Shaping a minibinder against the antitoxin EndoAI

A proline set within a helix offers a binder a small, rigid, nonpolar ring to lean on. One such proline marks the site studied here, on EndoAI, a bacterial antitoxin and CopG family transcriptional regulator.

The target sequence is: MSLPKITQENVHIFIPLKAAKVADRFAKSHGISKKEALLDFYNSKTYDVLEREYTKLWHEGVTYIYMELEMEEASKS

The starting minibinder, 83 residues long, is: SDEELIAKVEELFRLEEELKASKSAELAEEIFKFMKSIPIRQATKLAIRLSDSEDDDDKPMNSILRIAYTTELVMSILEKAAQ

The two are predicted to dock like this:
């Protein structure tokens, strides 16, 4: 039995832990609820990029992904 | 539909409980395939929409963490079986 490879069809099952940690940090930093932060993250371009296997962003740590989300938010002002 | 998506997530959690007990590599493979079929992004958004404004802020987050736990358990068993 071989270890499954990460592909476009399965990358999304590996994201939830990082998503939870990123959303929790974002909620604390912006003074919003965890639910609001989670929804904001799941609707973001940062999440779109994260879910695309070829970008390899899903390899990056929580801090790096969090900084990408913050830069996206700052660009909206 | 929303009902089908909720049912998939509930089934995943039931399968996780079975996997914790059995630690079966065959069940882990089945769960891995099942998880590919779940649009987790949409399920998360649905869970947020269904929570009340005064609902526990942690409920959608805890569901996502439980899904993450399932992935970790599945991969741990598959890695061990691959050795």
């Amino acid at each position: 039995m071989s270890l499954p490879k990460i592909t476009q069809e399965n990358v999304h099952i590996f994201i939830p832990l990082k998503a939870a940690k990123v959303a929790d940090r974002f909620a604390k930093s912006h003074g919003i609820s965890k639910k609001e932060a989670l929804l904001d993250f799941y609707n973001s371009k940062t999440y779109d990029v994260l879910e695309r296997e070829y970008t390899k962003l899903w390899h990056e740590g929580v801090t790096y992904i969090y900084m990408e989300l913050e830069m996206e938010e700052a660009s909206k002002s | 539909s929303d009902e089908e998506l909720i049912a998939k997530v509930e089934e995943l959690f039931r399968l996780e409980e079975e996997l914790k007990a059995s630690k079966s590599a065959e069940l882990a493979e089945e769960i891995f395939k099942f998880m590919k079929s779940i649009p987790i992004r949409q399920a998360t958004k649905l869970a947020i929409r269904l929570s009340d404004s005064e609902d526990d802020d942690d409920k959608p987050m805890n569901s996502i963490l439980r899904i993450a736990y399932t992935t970790e358990l599945v991969m741990s068993i598959l890695e061990k079986a691959a050795q």

All structures and effects on binding described here are computed predictions, not laboratory measurements.

The binder's second helix meets the target's N-terminal stretch, from Met1 to Phe14. Its third helix reaches the target's Leu38, Leu39 and Tyr42, and its fourth runs from the target's Lys34 and Lys35 across that proline, Pro16. Every mutation is in the binder, and each round builds on the best design so far.

Round 1 is Ile40→Thr + Asp58→Tyr. Against the target, this variant is predicted to perform worse than the start, and it is set aside. In helix 3, Ile40 rests on the target's His12 and Pro16; threonine keeps the proline contact but hydrogen-bonds to the histidine's backbone. In helix 4, tyrosine gives up Asp58's salt bridge to the target's Lys34 and finds no lasting partner. Either the reduced nonpolar surface or the lost charge pair could be responsible.

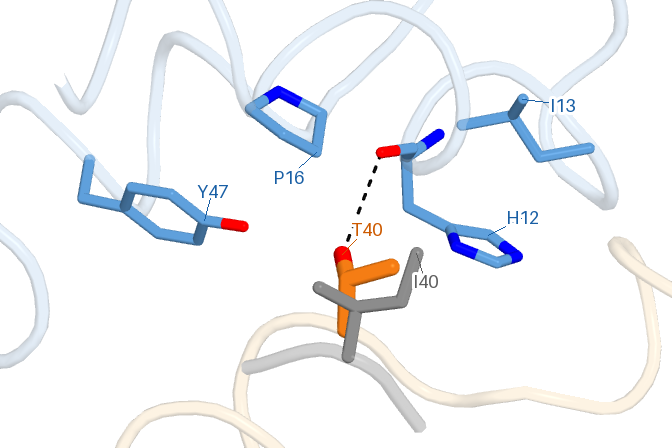
Ile40→Thr beside target His12, Ile13, Pro16 and Tyr47, with the old side chain gray, the new one orange and target residues blue. Here and below, any dashes link polar atoms that lie close in one sampled model; the text counts only contacts that most of the models share.

Round 2 brings Pro60→Met + Ala81→Leu, a pair computed to underperform the start by a wide margin. Both sit in helix 4. Methionine extends proline's contact with the target's Lys35 to Leu38, and leucine settles on the target's Met1, which alanine only grazes. However, the binder's Ile40 leaves the target's Pro16, suggesting that added bulk disturbs the fit elsewhere. Neither mutation is kept.

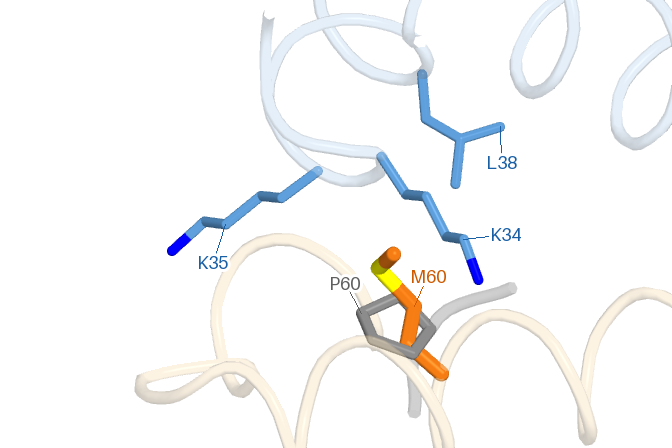
Pro60→Met with target Lys34, Lys35 and Leu38.

Round 3 tries Lys36→Glu. In terms of predicted binding, it makes the binder superior to the start, and it is carried forward. Lysine, in helix 2, lies against the target's Asn10; glutamate holds that contact and adds a hydrogen bond. A carboxylate suits an asparagine amide, but the mutation also removes a long, positive side chain, and this comparison cannot separate the two effects.

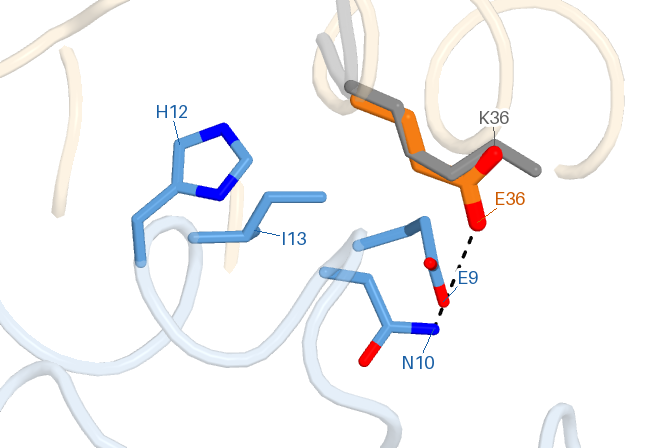
Lys36→Glu near target Glu9, Asn10, His12 and Ile13.

In round 4, the Ile38→Ser + Lys45→Ser variant is expected to perform worse against the target than the best design so far, and it is dropped. Loop residue 38 keeps its hydrogen bond to the target's His12, which uses the backbone. In helix 3, Lys45 lies along the target's Tyr42 and hydrogen-bonds to its Asn43, and serine reaches neither. That is a plausible cost, although Ile40 also slips off the target's Pro16.

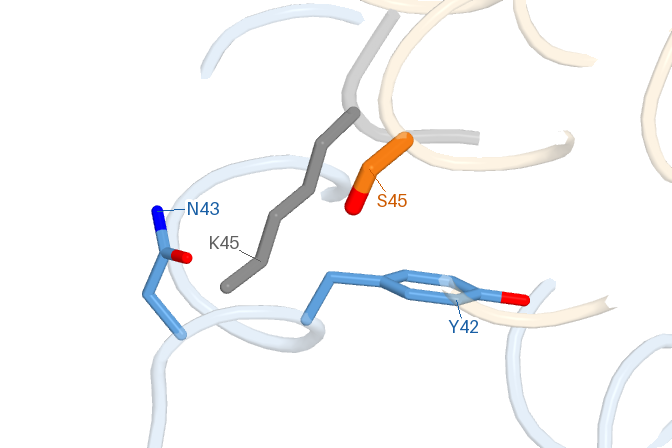
Lys45→Ser with target Tyr42 and Asn43.

Round 5 pairs Glu36→Met + Ala68→Gly, and its modelled standing roughly matches the best design so far, which stays. Methionine loses the hydrogen bond to the target's Asn10 but lies against it and neighbouring Glu9, with a backbone bond to the target's His12. In helix 4, glycine largely gives up alanine's contact with the target's Pro16 and Leu17. Both changes may be harmless, or they may cancel.

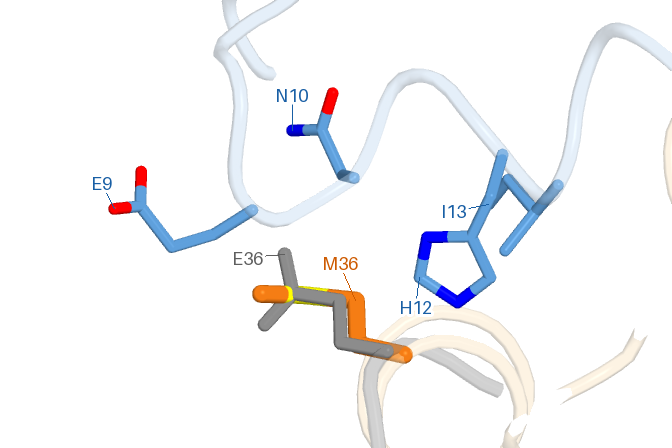
Glu36→Met near target Glu9, Asn10, His12 and Ile13.

Round 6 is Pro60→Val. For binding the target, it is predicted to leave the binder on par with the best design so far, and it is not adopted. Valine, like proline, is compact and nonpolar, and it touches the same target residue, Lys35. That lysine gains contacts with the binder's Ser51 and Ser53 but loses a salt bridge to the binder's Asp52, apparently an even exchange.

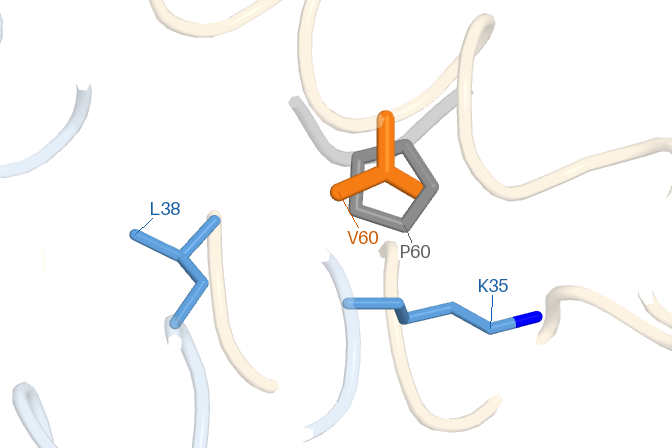
Pro60→Val with target Lys35 and Leu38.

In round 7, the Ile48→Arg + Asp57→Phe variant is predicted to fare worse than the best design so far, and it is discarded. Ile48, in helix 3, nestles against the target's Lys35, Leu38 and Leu39, whereas arginine turns to the target's Tyr42. In helix 4, phenylalanine trades a salt bridge with the target's Lys35 for packing against its Lys35, Glu36 and Leu39. The binder shifts, and its Arg41 loses the target's Tyr42. Putting charge on a nonpolar patch while removing it beside a lysine probably suits neither spot.

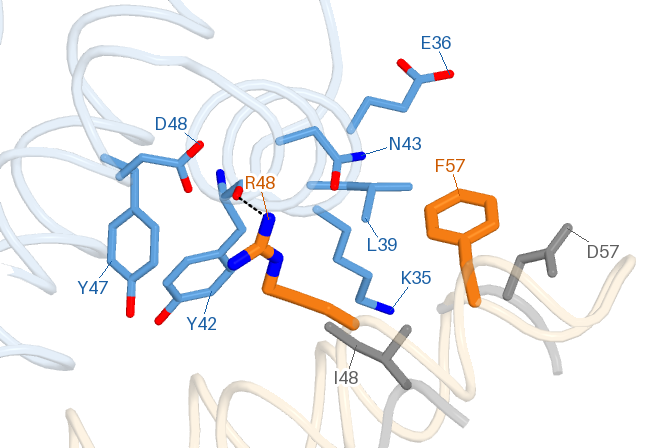
Ile48→Arg + Asp57→Phe, with the old binder overlaid on the new pose, near target Lys35, Glu36, Leu39 and Tyr42.

Round 8 combines Ile64→Phe + Met75→Ile, whose computed standing is far below the best design so far. Both are in helix 4. Ile64 touches the target's Pro16, and phenylalanine spreads further, onto the target's Ala19, Ala20, Leu38 and Tyr42. Met75 spans the target's Pro4 and Phe14, while the shorter isoleucine reaches only the latter. Ile40 also loses the target's Pro16, so the new ring may act as a wedge, though either mutation could be at fault. The pair is dropped.

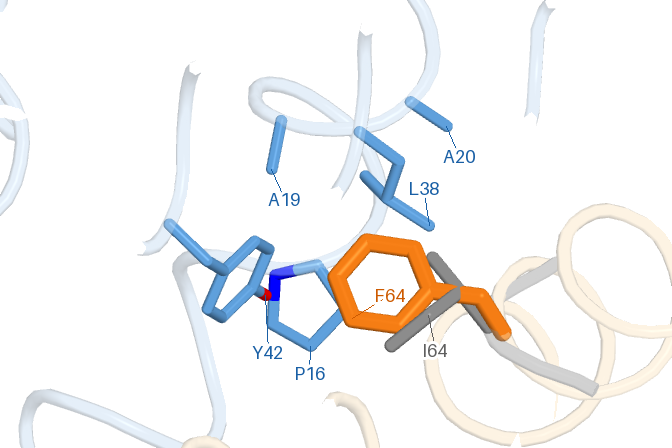
Ile64→Phe among target Pro16, Ala19, Ala20, Leu38 and Tyr42.

Round 9 tries Ile40→Arg. In terms of predicted binding, it makes the binder far inferior to the best design so far, so isoleucine stays. Arginine retains contact with the target's His12 but not its Pro16, and the binder's Met35 and Ile38 lose their backbone hydrogen bonds to that histidine. A long, charged side chain seems to fit poorly here, unsettling its neighbours too.

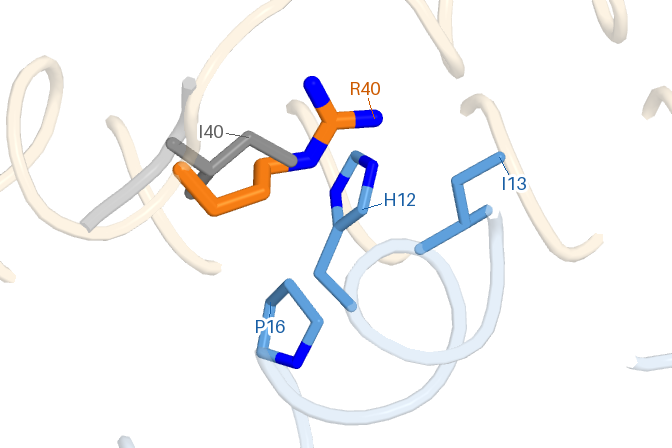
Ile40→Arg beside target His12, Ile13 and Pro16.

In round 10, the Glu36→Gln + Pro60→Val variant is expected to perform on par with the best design so far, and it is not retained. Glutamine preserves the hydrogen bond and packing with the target's Asn10, and valine again takes proline's place against the target's Lys35. Since valine alone changes little, a negative charge at position 36 appears unnecessary.

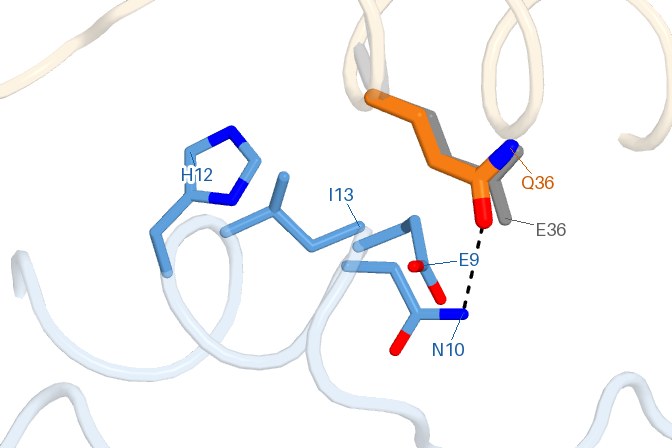
Glu36→Gln near target Glu9, Asn10, His12 and Ile13.

Round 11 brings Phe32→Gln + Arg41→Met, a set modelled to underperform the best design so far. Phe32, in helix 2, covers the target's Pro4, Asn10, Ile13 and Phe14; glutamine keeps only the first. In helix 3, methionine still touches the target's Tyr42 and Tyr47, but forfeits arginine's hydrogen bond to the Tyr42 backbone and its salt bridges to the target's Asp48 and Glu51. Either loss could matter, and both original residues stay.

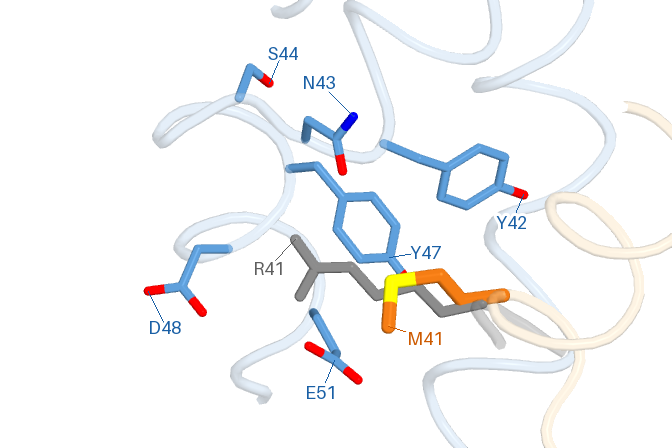
Arg41→Met with target Tyr42, Tyr47, Asp48 and Glu51.

Round 12 is Ala68→Val + Glu79→Lys. For binding the target, the pair is predicted to be far inferior to the best design so far, and it is rejected. Valine meets the target's Pro16 and Leu17 as alanine does, while lysine, further along helix 4, nearly loses glutamate's contact with the target's Leu3. The binder's Ile40 and Leu65 lose packing, and its Thr71 loses a hydrogen bond to the target's Ile13 backbone. Branched valine may prop the helix away, though the charge reversal could contribute.

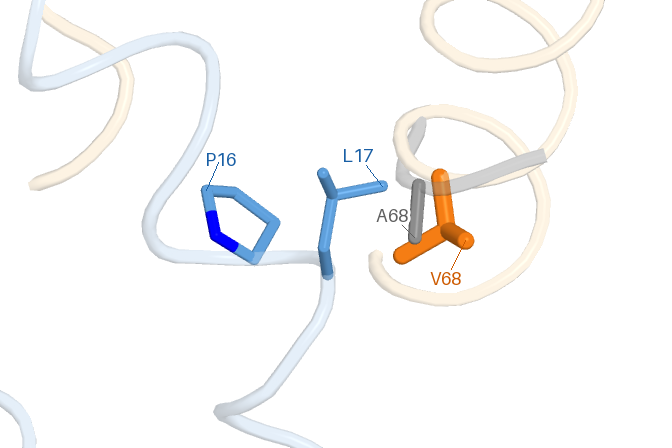
Ala68→Val facing target Pro16 and Leu17.

In round 13, the Thr44→Gly + Pro60→Val variant is predicted to perform better against the target than the best design so far, and both mutations are carried forward. Thr44, in helix 3, presses on the target's Leu38 and Tyr42; glycine merely brushes the tyrosine. Valine keeps the contact with the target's Lys35. Because valine alone is neutral in round 6, the gain points to glycine, at least in valine's company. Relief of crowding is possible, but the contacts do not establish it.

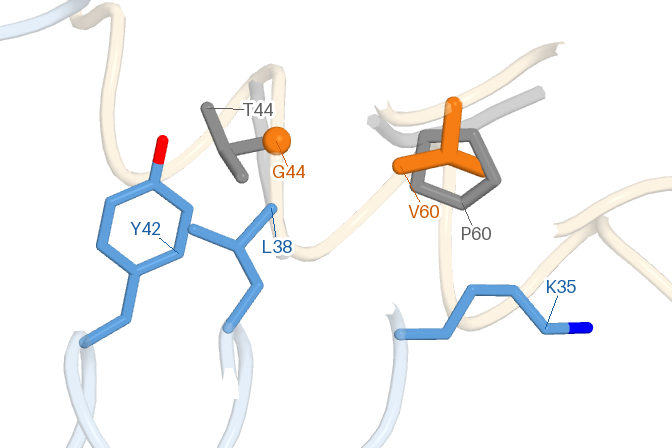
Thr44→Gly + Pro60→Val with target Lys35, Leu38 and Tyr42.

Round 14 combines Ala25→Gly + Ala68→Gly, a set computed to outperform the best design so far, and both are kept. Position 25, in helix 2, all but lets go of the target's Met1, as position 68 does of the target's Pro16 and Leu17. Meanwhile the binder's Tyr69 reaches that leucine, Ile48 reaches the target's Tyr42, and the binder's Glu36 gains a backbone bond to the target's His12. Smaller residues may let the surfaces settle closer, but neither mutation is tested alone.

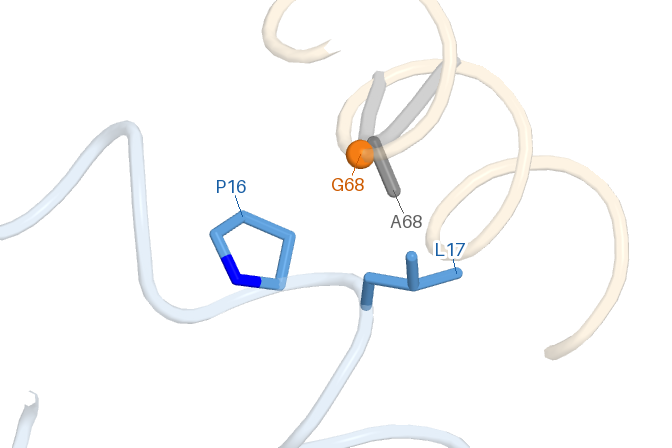
Ala68→Gly facing target Pro16 and Leu17.

Round 15 tries Arg41→Ile + Lys45→Ser. In terms of expected binding, this makes the binder inferior to the best design so far, and it is set aside. Of arginine's target partners, isoleucine keeps only Tyr47, losing Tyr42, Asp48 and Glu51. Serine again abandons the target's Tyr42 and Asn43. Together with rounds 4 and 11, this suggests that the patch prefers long side chains with polar, positive tips.

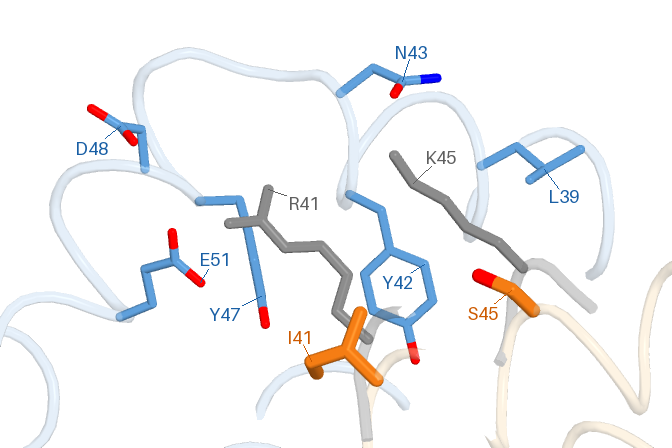
Arg41→Ile + Lys45→Ser with target Tyr42, Asn43, Tyr47, Asp48 and Glu51.

In round 16, the Glu36→Ala variant is predicted to perform about as well as the best design so far, and glutamate remains. Alanine still touches the target's Asn10 and keeps the backbone bond to its His12, but has no side-chain hydrogen bond. The gain in round 3 therefore probably owes more to removing lysine than to anything glutamate adds.

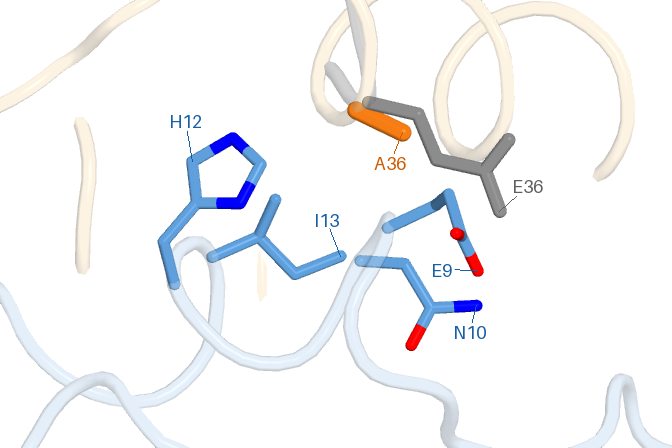
Glu36→Ala near target Glu9, Asn10, His12 and Ile13.

Round 17 brings Ile48→Leu, whose modelled standing is about level with the best design so far, so isoleucine stays. Both isomers cover the target's Leu38 and Leu39. Leucine exchanges the target's Tyr42 for packing and a backbone hydrogen bond with its Lys35. This patch seems to accept either shape of nonpolar side chain.

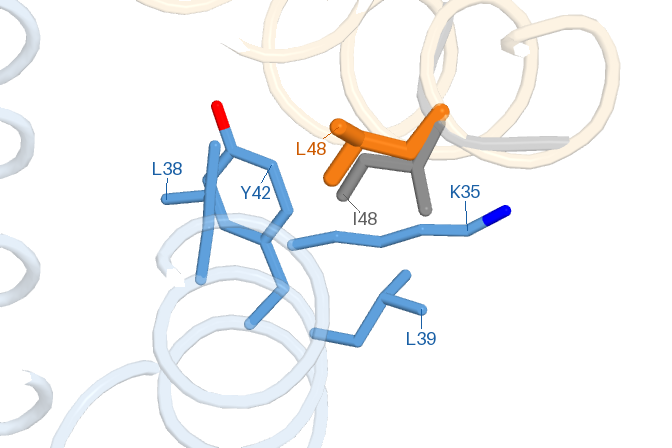
Ile48→Leu among target Lys35, Leu38, Leu39 and Tyr42.

Round 18 is Ser51→Thr. In predicted binding, it leaves the binder on par with the best design so far, and serine is retained. At this loop position, both residues touch and hydrogen-bond to the target's Lys35, so the extra methyl group appears to matter little.

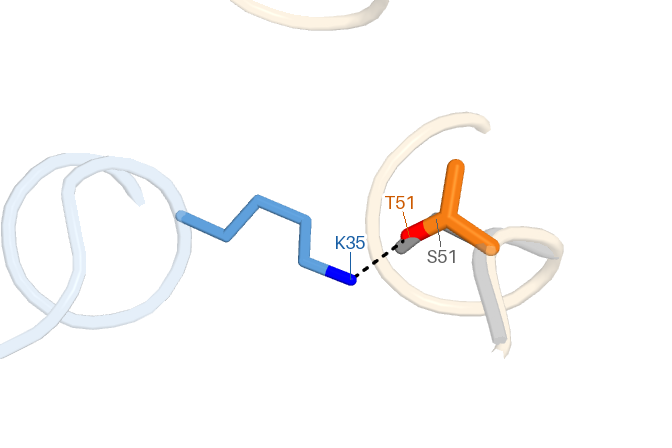
Ser51→Thr beside target Lys35.

The best design overall is that of round 14, carrying Ala25→Gly + Lys36→Glu + Thr44→Gly + Pro60→Val + Ala68→Gly. It is predicted to bind far better than the start, and its interface is modelled with confidence.

Its sequence is: SDEELIAKVEELFRLEEELKASKSGELAEEIFKFMESIPIRQAGKLAIRLSDSEDDDDKVMNSILRIGYTTELVMSILEKAAQ

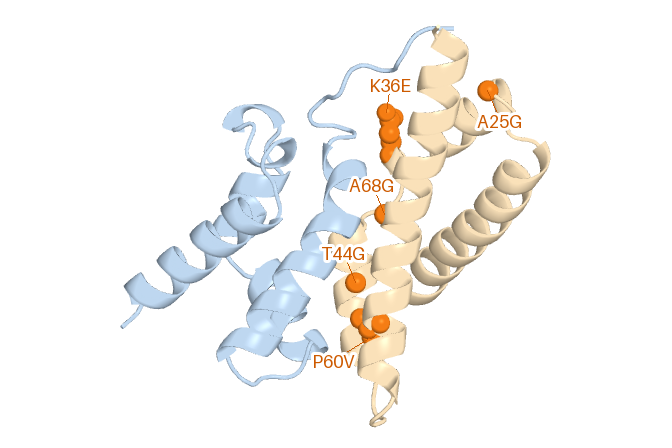
The whole final complex, with the target pale blue, the binder pale orange and side chains that differ from the start as orange spheres.

The predictions favor a nonpolar core with polar contacts around it. The binder's Ile40 against the target's His12, Ile13 and Pro16 has the most direct support, and isoleucine or leucine serves at position 48, over the target's Leu38 and Leu39. Paired mutations suggest keeping aromatic Phe32 and flexible Met75 by the target's Phe14, and moderately sized Ile64 on its Pro16. They likewise favor Arg41 and Lys45 around the target's Tyr42 and its polar neighbours, and the acidic Asp57 and Asp58 by the target's Lys34 and Lys35.

Elsewhere the predictions favor restraint: glycine at binder position 44, glycines at 25 and 68 taken together, compact valine or proline at 60, and serine or threonine at 51. Position 36 tolerates several side chains but disfavors lysine. The changes to avoid are arginine at 40 and, with less certainty, charge at 48 or extra bulk at 60, 64 and 68, where variants with larger residues are predicted to bind far worse even as those residues keep or extend their contacts.